Biochemist: The target is a PKD domain-containing protein from Actinomadura.

Target sequence: MCAPTGGADHCITVSVPAPVRTPTAAVAEMARDAIALPPPRPRTSPRGRTWVRFPTHLWIDGISWRTRSASVAVDGQAVTITGRPTHVTWDLGETTLTCDGPGVPYTRRATGASCAHAFARATPGPFAVTATVHYAVAWTCRGACDAPGGSFDPLPASGTVALRVSEIQTGTTP

Starting minibinder: ELRFYFPEGPATPREVIEELEEELDEDEADDRYEQLVAAITDDPEQRREALRLLREAVERRRQ

In silico complex, binder last:
């Protein structure tokens, strides 16, 4: 509504501001925040206890090695975000190991790429082995989007399993 | 007779074999015995003797 002032005959131009449209990048951040990356369930062969210099196989359940996704729709923009697992880092206490896949148990070593380590030092008791799955994160947008897609820095998800490393000593009796 | 000693107490080769065999078939178990012996000693003669004693314990257990 414009009401010209008499002596001043000036309109106060009242512009109704257009609704501020959410930038596509902000919608993508909402999708990233919504993505669920449950902790992996790491496993070892042998289970629970291994020995110094004995090859220990490390793997995570297949359900922990899956593409993850989420979607968010705001202001006519539908963003789908996808996290794809790319590698696993293992904190083994004495060292950190990187494997390009989920590993396999010893019994299935012929069917997949093994992730294995031979410990150099015994542990005083059980300790937590930590597996971290790293996801490459990308998104696409459909609708009234500023951009058709993009990516974020990788996201981690971690889980633990207990393991004891024992040293074997030998002797003989007559 | 070969004996294995762990911080939680002594174990016989038979007890170690039983633990490994729960997860493995015979060929897989034999490979793991070789890996176990290699973890114990670097001496090739000691490895051969330890492996022989383990295989004898396995054979007696199966009879």
């Amino acid at each position: 509504m414009c009401a010209p002032t008499g002596g001043a005959d000036h309109c106060i131009t009242v512009s109704v501001p257009a609704p501020v449209r959410t930038p596509t990048a902000a919608v993508a951040e909402m999708a990233r925040d919504a993505i669920a990356l449950p902790p992996p369930r790491p496993r070892t062969s042998p289970r629970g206890r291994t020995w110094v210099r004995f090859p220990t196989h490390l793997w995570i359940d297949g359900i922990s090695w899956r593409t993850r996704s989420a979607s968010v729709a705001v202001d006519g923009q539908a963003v789908t975000i996808t996290g794809r697992p790319t590698h696993v880092t293992w904190d083994l206490g004495e060292t950190t190991l990187t494997c390009d896949g989920p590993g396999v148990p010893y019994t299935r070593r012929a069917t997949g790429a093994s992730c294995a380590h031979a410990f150099a030092r015994a542990t005083p008791g059980p300790f937590a082995v930590t597996a971290t799955v790293h996801y490459a994160v990308a998104w696409t947008c459909r609708g009234a989007c500023d951009a058709p897609g993009g990516s974020f820095d990788p996201l981690p998800a971690s889980g633990t399993v207990a393991l004891r490393v024992s040293e074997i000593q030998t002797g003989t009796t007559p | 007779e070969l004996r294995f000693y762990f911080p939680e107490g002594p174990a016989t080769p038979r007890e170690v074999i039983e633990e490994l065999e729960e997860e493995l078939d015979e060929d897989e178990a034999d490979d793991r015995y070789e890996q176990l012996v290699a973890a114990i000693t670097d001496d090739p003669e000691q490895r051969r003797e330890a492996l022989r004693l383990l295989r004898e314990a396995v054979e007696r257990r199966r009879q």

Structural biologist: Every structure and binding outcome here comes from computational prediction rather than measurement.

Biochemist: In the first trial, what's the binding outcome of L36E?

Structural biologist: A large predicted reduction. L36, on the binder's second helix, rests against target F54 and I168, and with glutamate the model cannot place the binder reliably. Burying a charge against those hydrophobic side chains is probably costly.

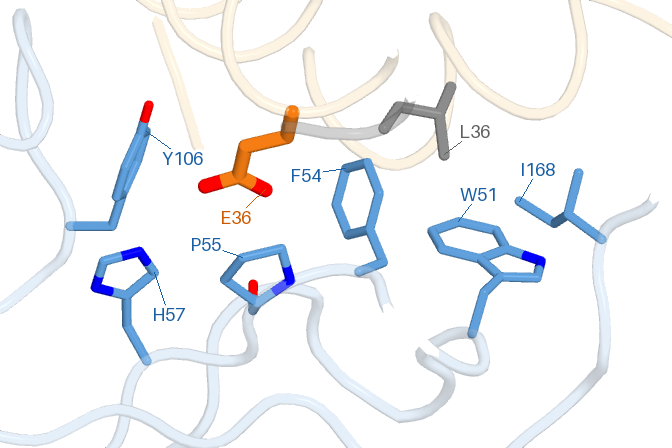
L36E near target F54 and I168, with the old side chain gray, the new one orange and target residues blue. Only one of the repeated predictions is pictured each time, with dashes for its possible hydrogen bonds; some don't hold up in repeat predictions, and the text doesn't count them.

Biochemist: Any binding benefit from E28D with A39I?

Structural biologist: No predicted benefit, no harm. On the second helix, D28 trades a salt bridge to target R109 for contacts with Y106, T107 and the R108 backbone. I39 keeps alanine's contacts with target R53 and F54. The starting design remains the current lead.

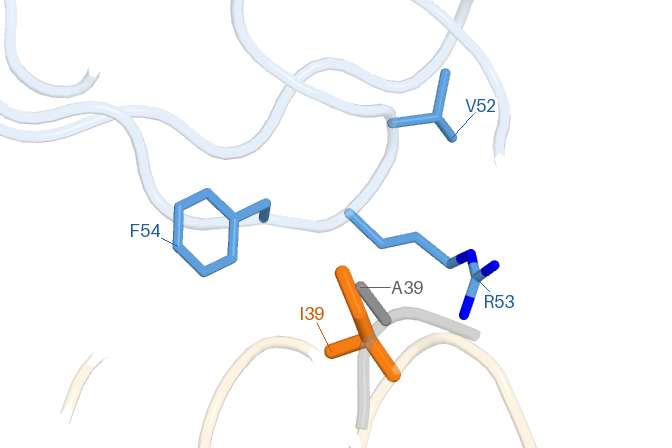
A39I beside target V52, R53 and F54.

Biochemist: Is E8S with E28D enhancing, neutral or detrimental for affinity?

Structural biologist: Detrimental, as modelled. Serine in the loop after the binder's strand loses E8's salt bridge to target R49, while D28 again settles by target Y106 to R108. Since E28D appeared in a neutral pair, E8S is the likelier cause, though it isn't isolated.

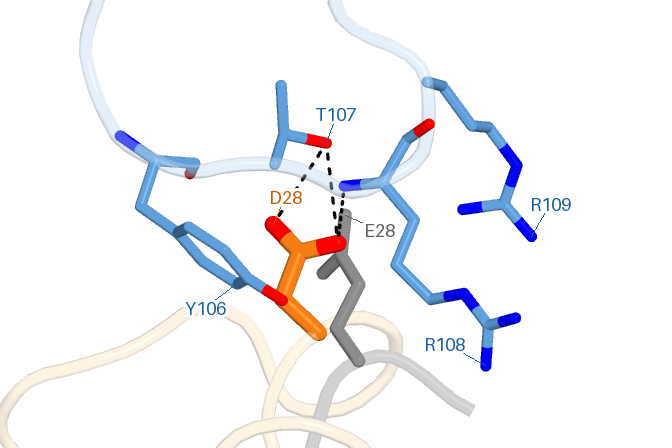
E28D beside target Y106, T107, R108 and R109.

Biochemist: Is R3Q with I40L an improvement over the current lead?

Structural biologist: No, it's a predicted step backward. Q3 keeps the strand's backbone hydrogen bond to target G171, and L40, on the second helix, still meets target I168 and T170. Binder E28 loses its salt bridge, but the local contacts don't explain the decline.

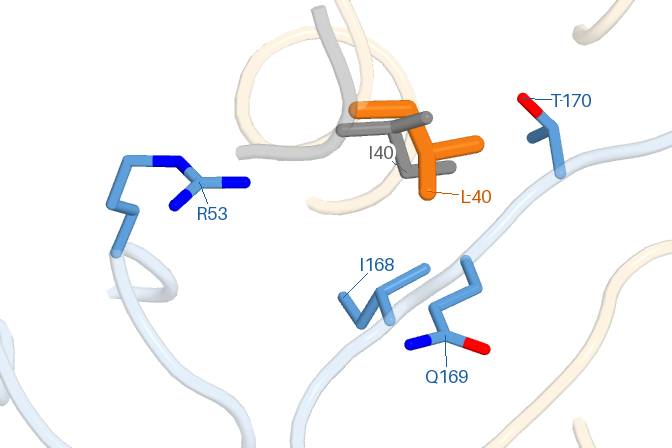
I40L near target I168, Q169 and T170.

Biochemist: Good or bad for binding: F6H with D31S?

Structural biologist: Neither, by prediction. Histidine gives up the strand's hydrophobic contact with target W51 and I168, and S31, on the second helix, swaps a salt bridge to target R109 for a hydrogen bond to Y106. The binder repositions, losing backbone bonds to target G171 and T173 but gaining one to E167, which may compensate.

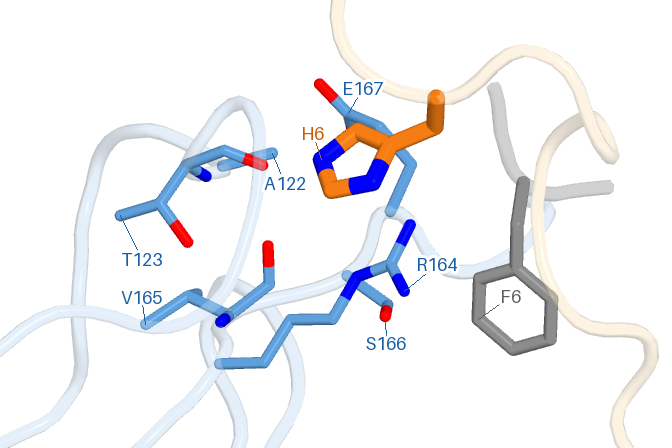
F6H near target S166 and E167, with the old binder overlaid on the new pose.

Biochemist: What does P7I do to binding?

Structural biologist: No meaningful shift is predicted. P7, just past the strand, lies against target S166, whereas isoleucine only grazes target E167. Binder E22 and E23 gain salt bridges to target R47, perhaps offsetting the loss.

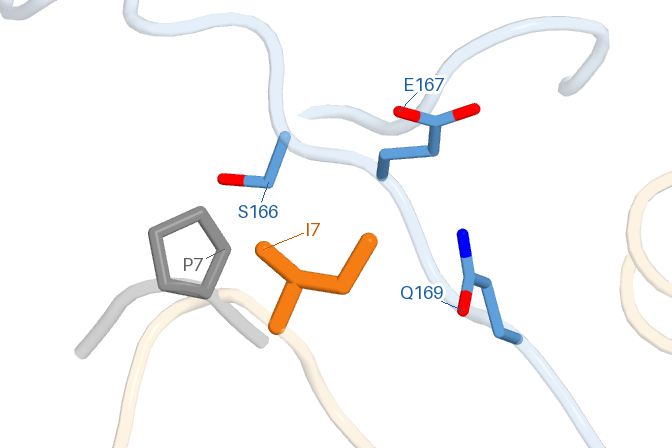
P7I beside target S166, E167 and Q169.

Biochemist: Any benefit from F6L?

Structural biologist: Yes, a predicted benefit. Leucine keeps phenylalanine's contacts with target W51 and I168, and binder E28 moves from target R109 to Y106. A smaller, flexible hydrophobic side chain may fit here more comfortably. This becomes the current lead.

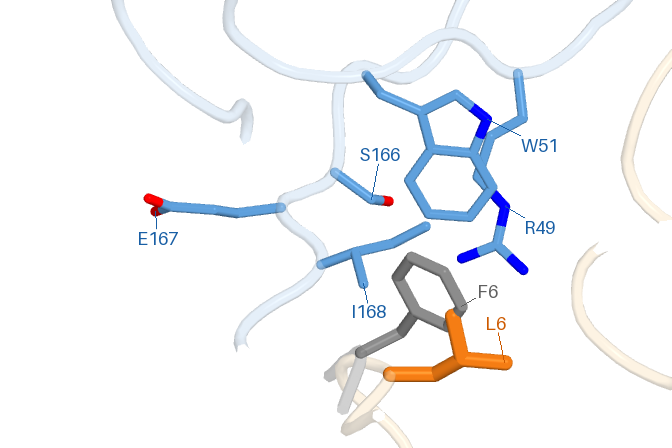
F6L beside target W51 and I168.

Biochemist: How would you classify Q35E with Q46F?

Structural biologist: Strongly detrimental in the prediction, with no trustworthy placement of the binder. Q35, on the second helix, lies against target F54 and P55, and Q46, on the third, hydrogen-bonds to target T170. Adding charge beside an apolar patch or removing that bond could each be responsible.

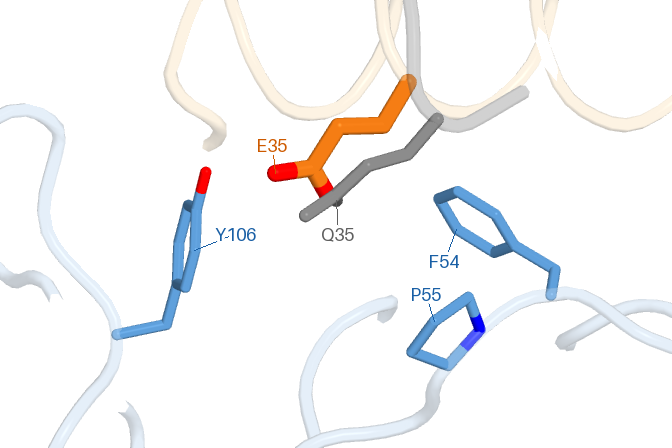
Q35E near target F54, P55 and Y106.

Biochemist: Does P7R with E21I improve on the current lead?

Structural biologist: No, predicted binding falls. Arginine loses proline's contact with target S166, while position 21, on the first helix, makes no lasting contact either way. Binder E8 also loses its salt bridge to target R49, possibly because of the new positive charge next door.

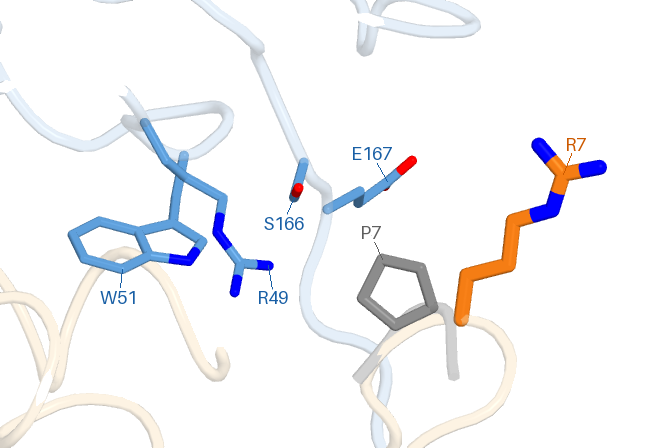
P7R near target R49, S166 and E167.

Biochemist: Good or bad: L2I?

Structural biologist: Bad, according to the model. Both side chains touch target T170 from the start of the strand, and binder E28 even regains its salt bridge to target R109. The contacts don't account for this result.

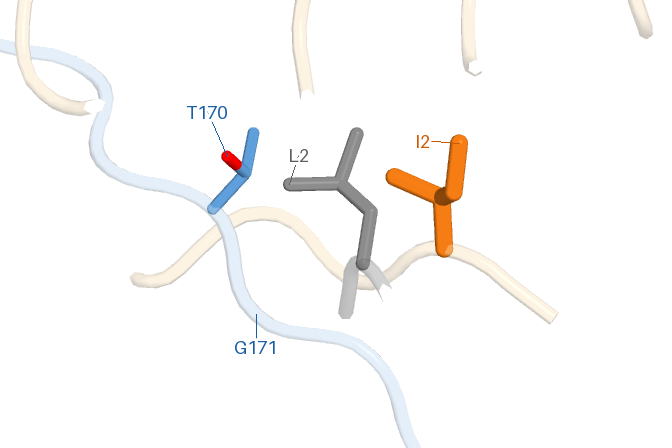
L2I beside target T170 and G171, with the old binder overlaid on the new pose.

Biochemist: And the outcome of L2D?

Structural biologist: No meaningful predicted change. Aspartate leaves target T170, and the binder rearranges, exchanging its backbone bonds to target G171 and T173 for one between binder A11 and target E167. A similar outcome can thus conceal a different binding arrangement. The current lead still carries only F6L.

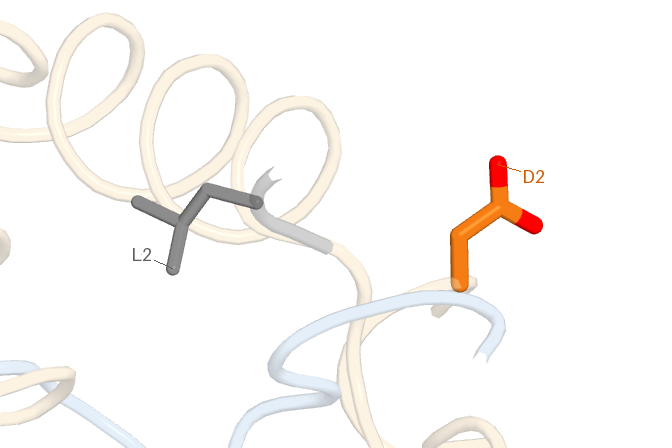
L2D with the old binder overlaid on the new pose and no target residue close enough to draw.

Biochemist: Does binding gain anything from A39Q?

Structural biologist: Nothing, it's a predicted liability. Glutamine keeps the backbone hydrogen bond and contact with target R53 but loses F54. Alanine and isoleucine both touch that ring, suggesting that an apolar side chain suits this spot.

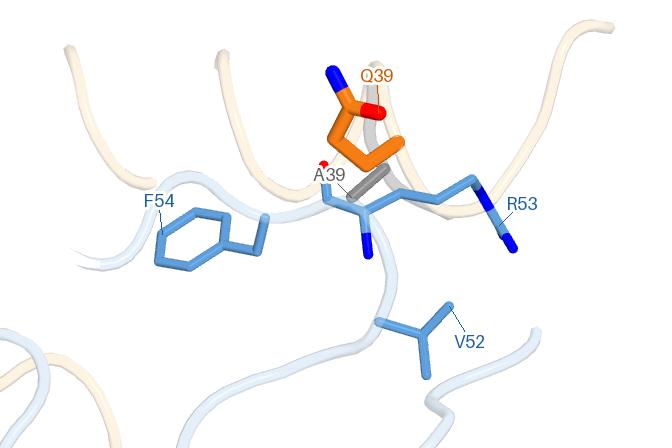
A39Q beside target V52, R53 and F54.

Biochemist: Enhancing, neutral or detrimental: E1H with E19I?

Structural biologist: Enhancing, as computed. H1 retains the backbone bond to target T173. On the first helix, I19 gives up a salt bridge to target R49 but stays against W51, a plausible partner for a hydrophobic side chain. Binder E23 also gains a backbone bond to target R47. Neither substitution can be credited alone, and both enter the current lead.

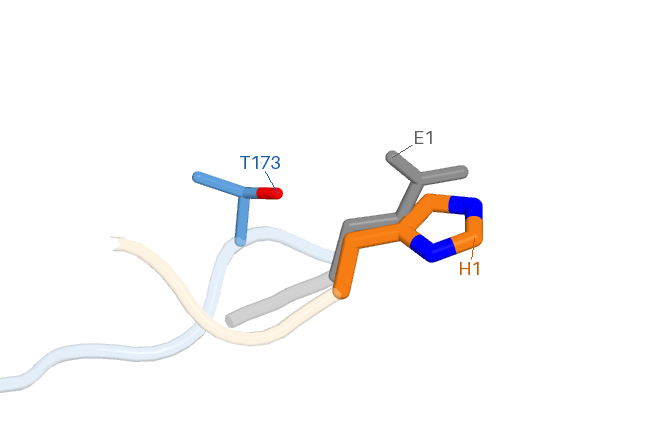
E1H beside target T173.

Biochemist: Is L2H with I40L an improvement on that?

Structural biologist: No, it's a large predicted step backward. H2 loses target T170, and L40 keeps target I168 but loses Q169 and T170. The binder slides, breaking its backbone bonds to target G171 and T173. Both trials containing I40L fare worse, although neither isolates it.

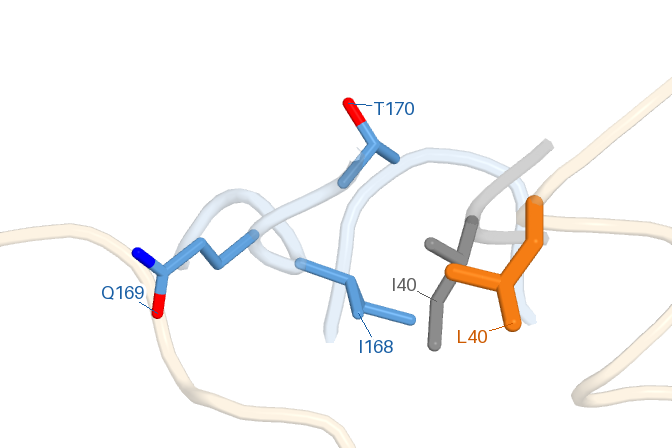
I40L beside target I168, Q169 and T170.

Biochemist: Is F4I good or bad for binding?

Structural biologist: Very bad, by prediction. F4, in the middle of the strand, leans on target T170, a contact isoleucine doesn't hold. The binder moves, and its H1 and L2 lose their contacts too. The ring's reach may help seat the whole strand.

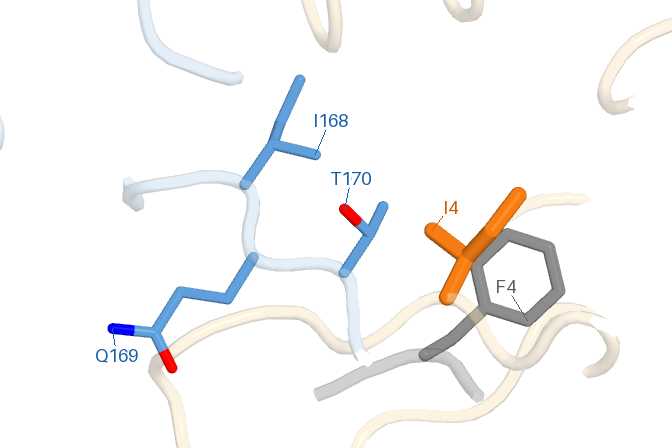
F4I near target I168, Q169 and T170.

Biochemist: What happens with L36Y?

Structural biologist: A large predicted reduction. In the current lead L36 touches target F54, and tyrosine also reaches W51 and I168. However, binder V16 loses target I168, and binder E23 loses its salt bridge to target R49. Taken with L36E, this suggests the site tolerates polar groups poorly, and perhaps extra bulk too.

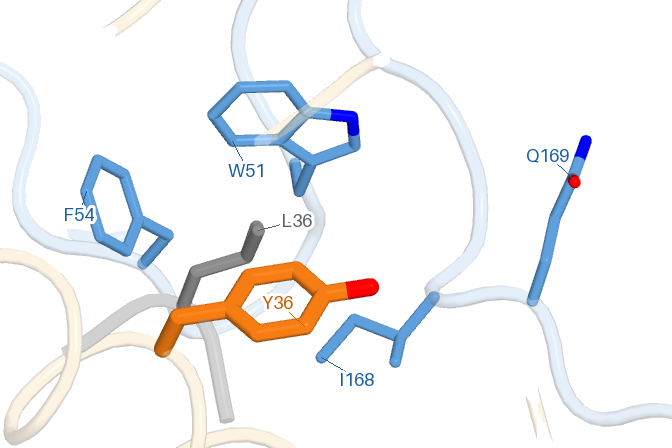
L36Y among target W51, F54, I168 and Q169.

Biochemist: Any benefit from L6D with Q63R?

Structural biologist: None, predicted binding weakens. Aspartate abandons target W51 and I168 and merely brushes R49, and the repositioned binder loses its backbone bonds to target G171 and T173. Position 63, at the binder's tail, stays clear of the target, so L6D is the likelier cause.

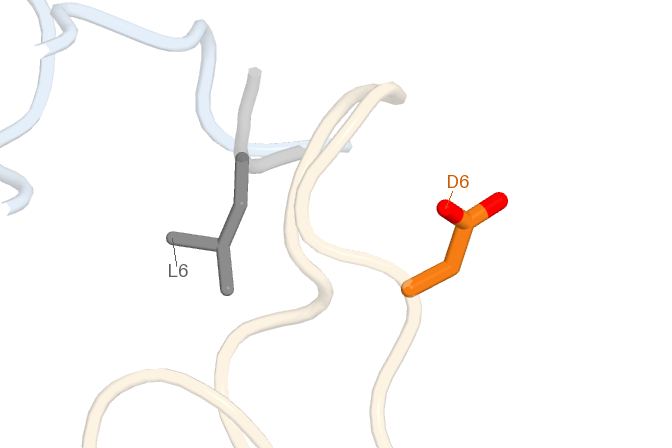
L6D with the old binder overlaid on the new pose and no target residue close enough to draw.

Biochemist: How do you classify E22D with E28W?

Structural biologist: Detrimental, in the model. Position 22, on the first helix, only skims target R47 with either acid. Tryptophan loses E28's hydrogen bond to target S45 and its contact with Y106, and hardly reaches R108. The bulky ring may fit badly, though the two substitutions aren't separated.

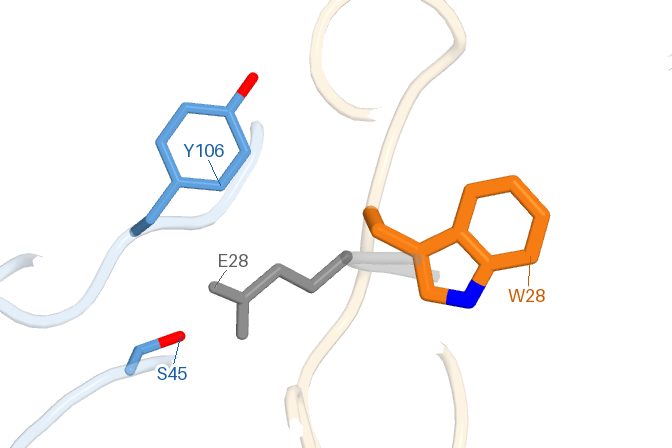
E28W near target S45 and Y106.

Biochemist: Does D25G with Q46E improve on the current lead?

Structural biologist: Yes, a predicted improvement, and both are kept. Glycine, in the loop between the first two helices, removes a salt bridge to target R47, while E46 preserves the hydrogen bond to target T170. Glycine might ease the turn, or glutamate might accept that bond better, but the contacts don't settle it.

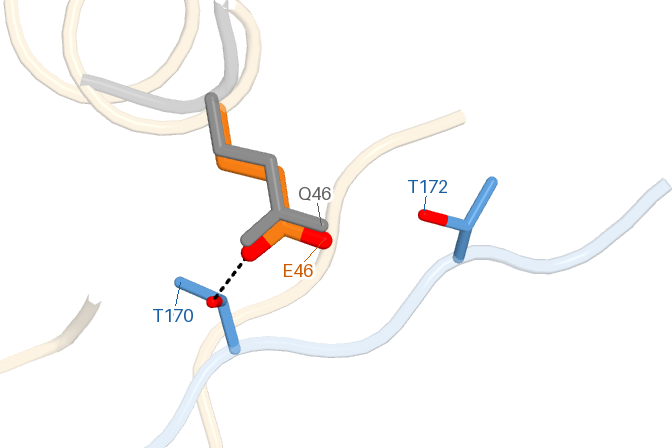
Q46E near target T170 and T172.

Biochemist: Which design is best overall?

Structural biologist: The one carrying E1H, F6L, E19I, D25G and Q46E. It is predicted to bind far better than the start, with a confidently modelled interface.

Final sequence: HLRFYLPEGPATPREVIEILEEELGEDEADDRYEQLVAAITDDPEERREALRLLREAVERRRQ

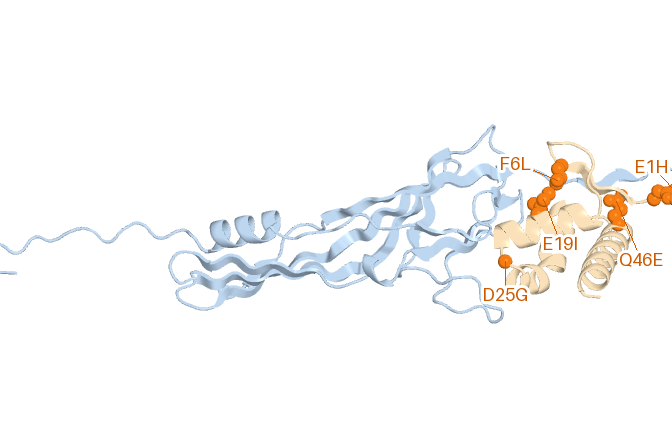
The whole final complex, with the target pale blue, the binder pale orange and side chains that differ from the start as orange spheres.

Biochemist: So what does this target want from a binder?

Structural biologist: The predictions favor a strand whose positions 1, 3 and 5 make backbone bonds to target T173, G171 and Q169, with binder L2 and F4 against T170. They favor moderately sized hydrophobic side chains around target W51, F54 and I168: leucine at binder positions 6 and 36, isoleucine at 19 and 40, and an apolar residue at 39.

Around that core, the best design sets binder E8 and E23 against target R49, E28 against S45 and Y106, Q35 against F54 and P55, and E46 against T170. The predictions argue against glutamate or tyrosine at binder position 36, isoleucine at 2 or 4, glutamine at 39 and, less certainly, aspartate at 6, leucine at 40 or tryptophan at 28. Extra contacts alone don't ensure better predicted binding, and some salt bridges at the rim appear expendable.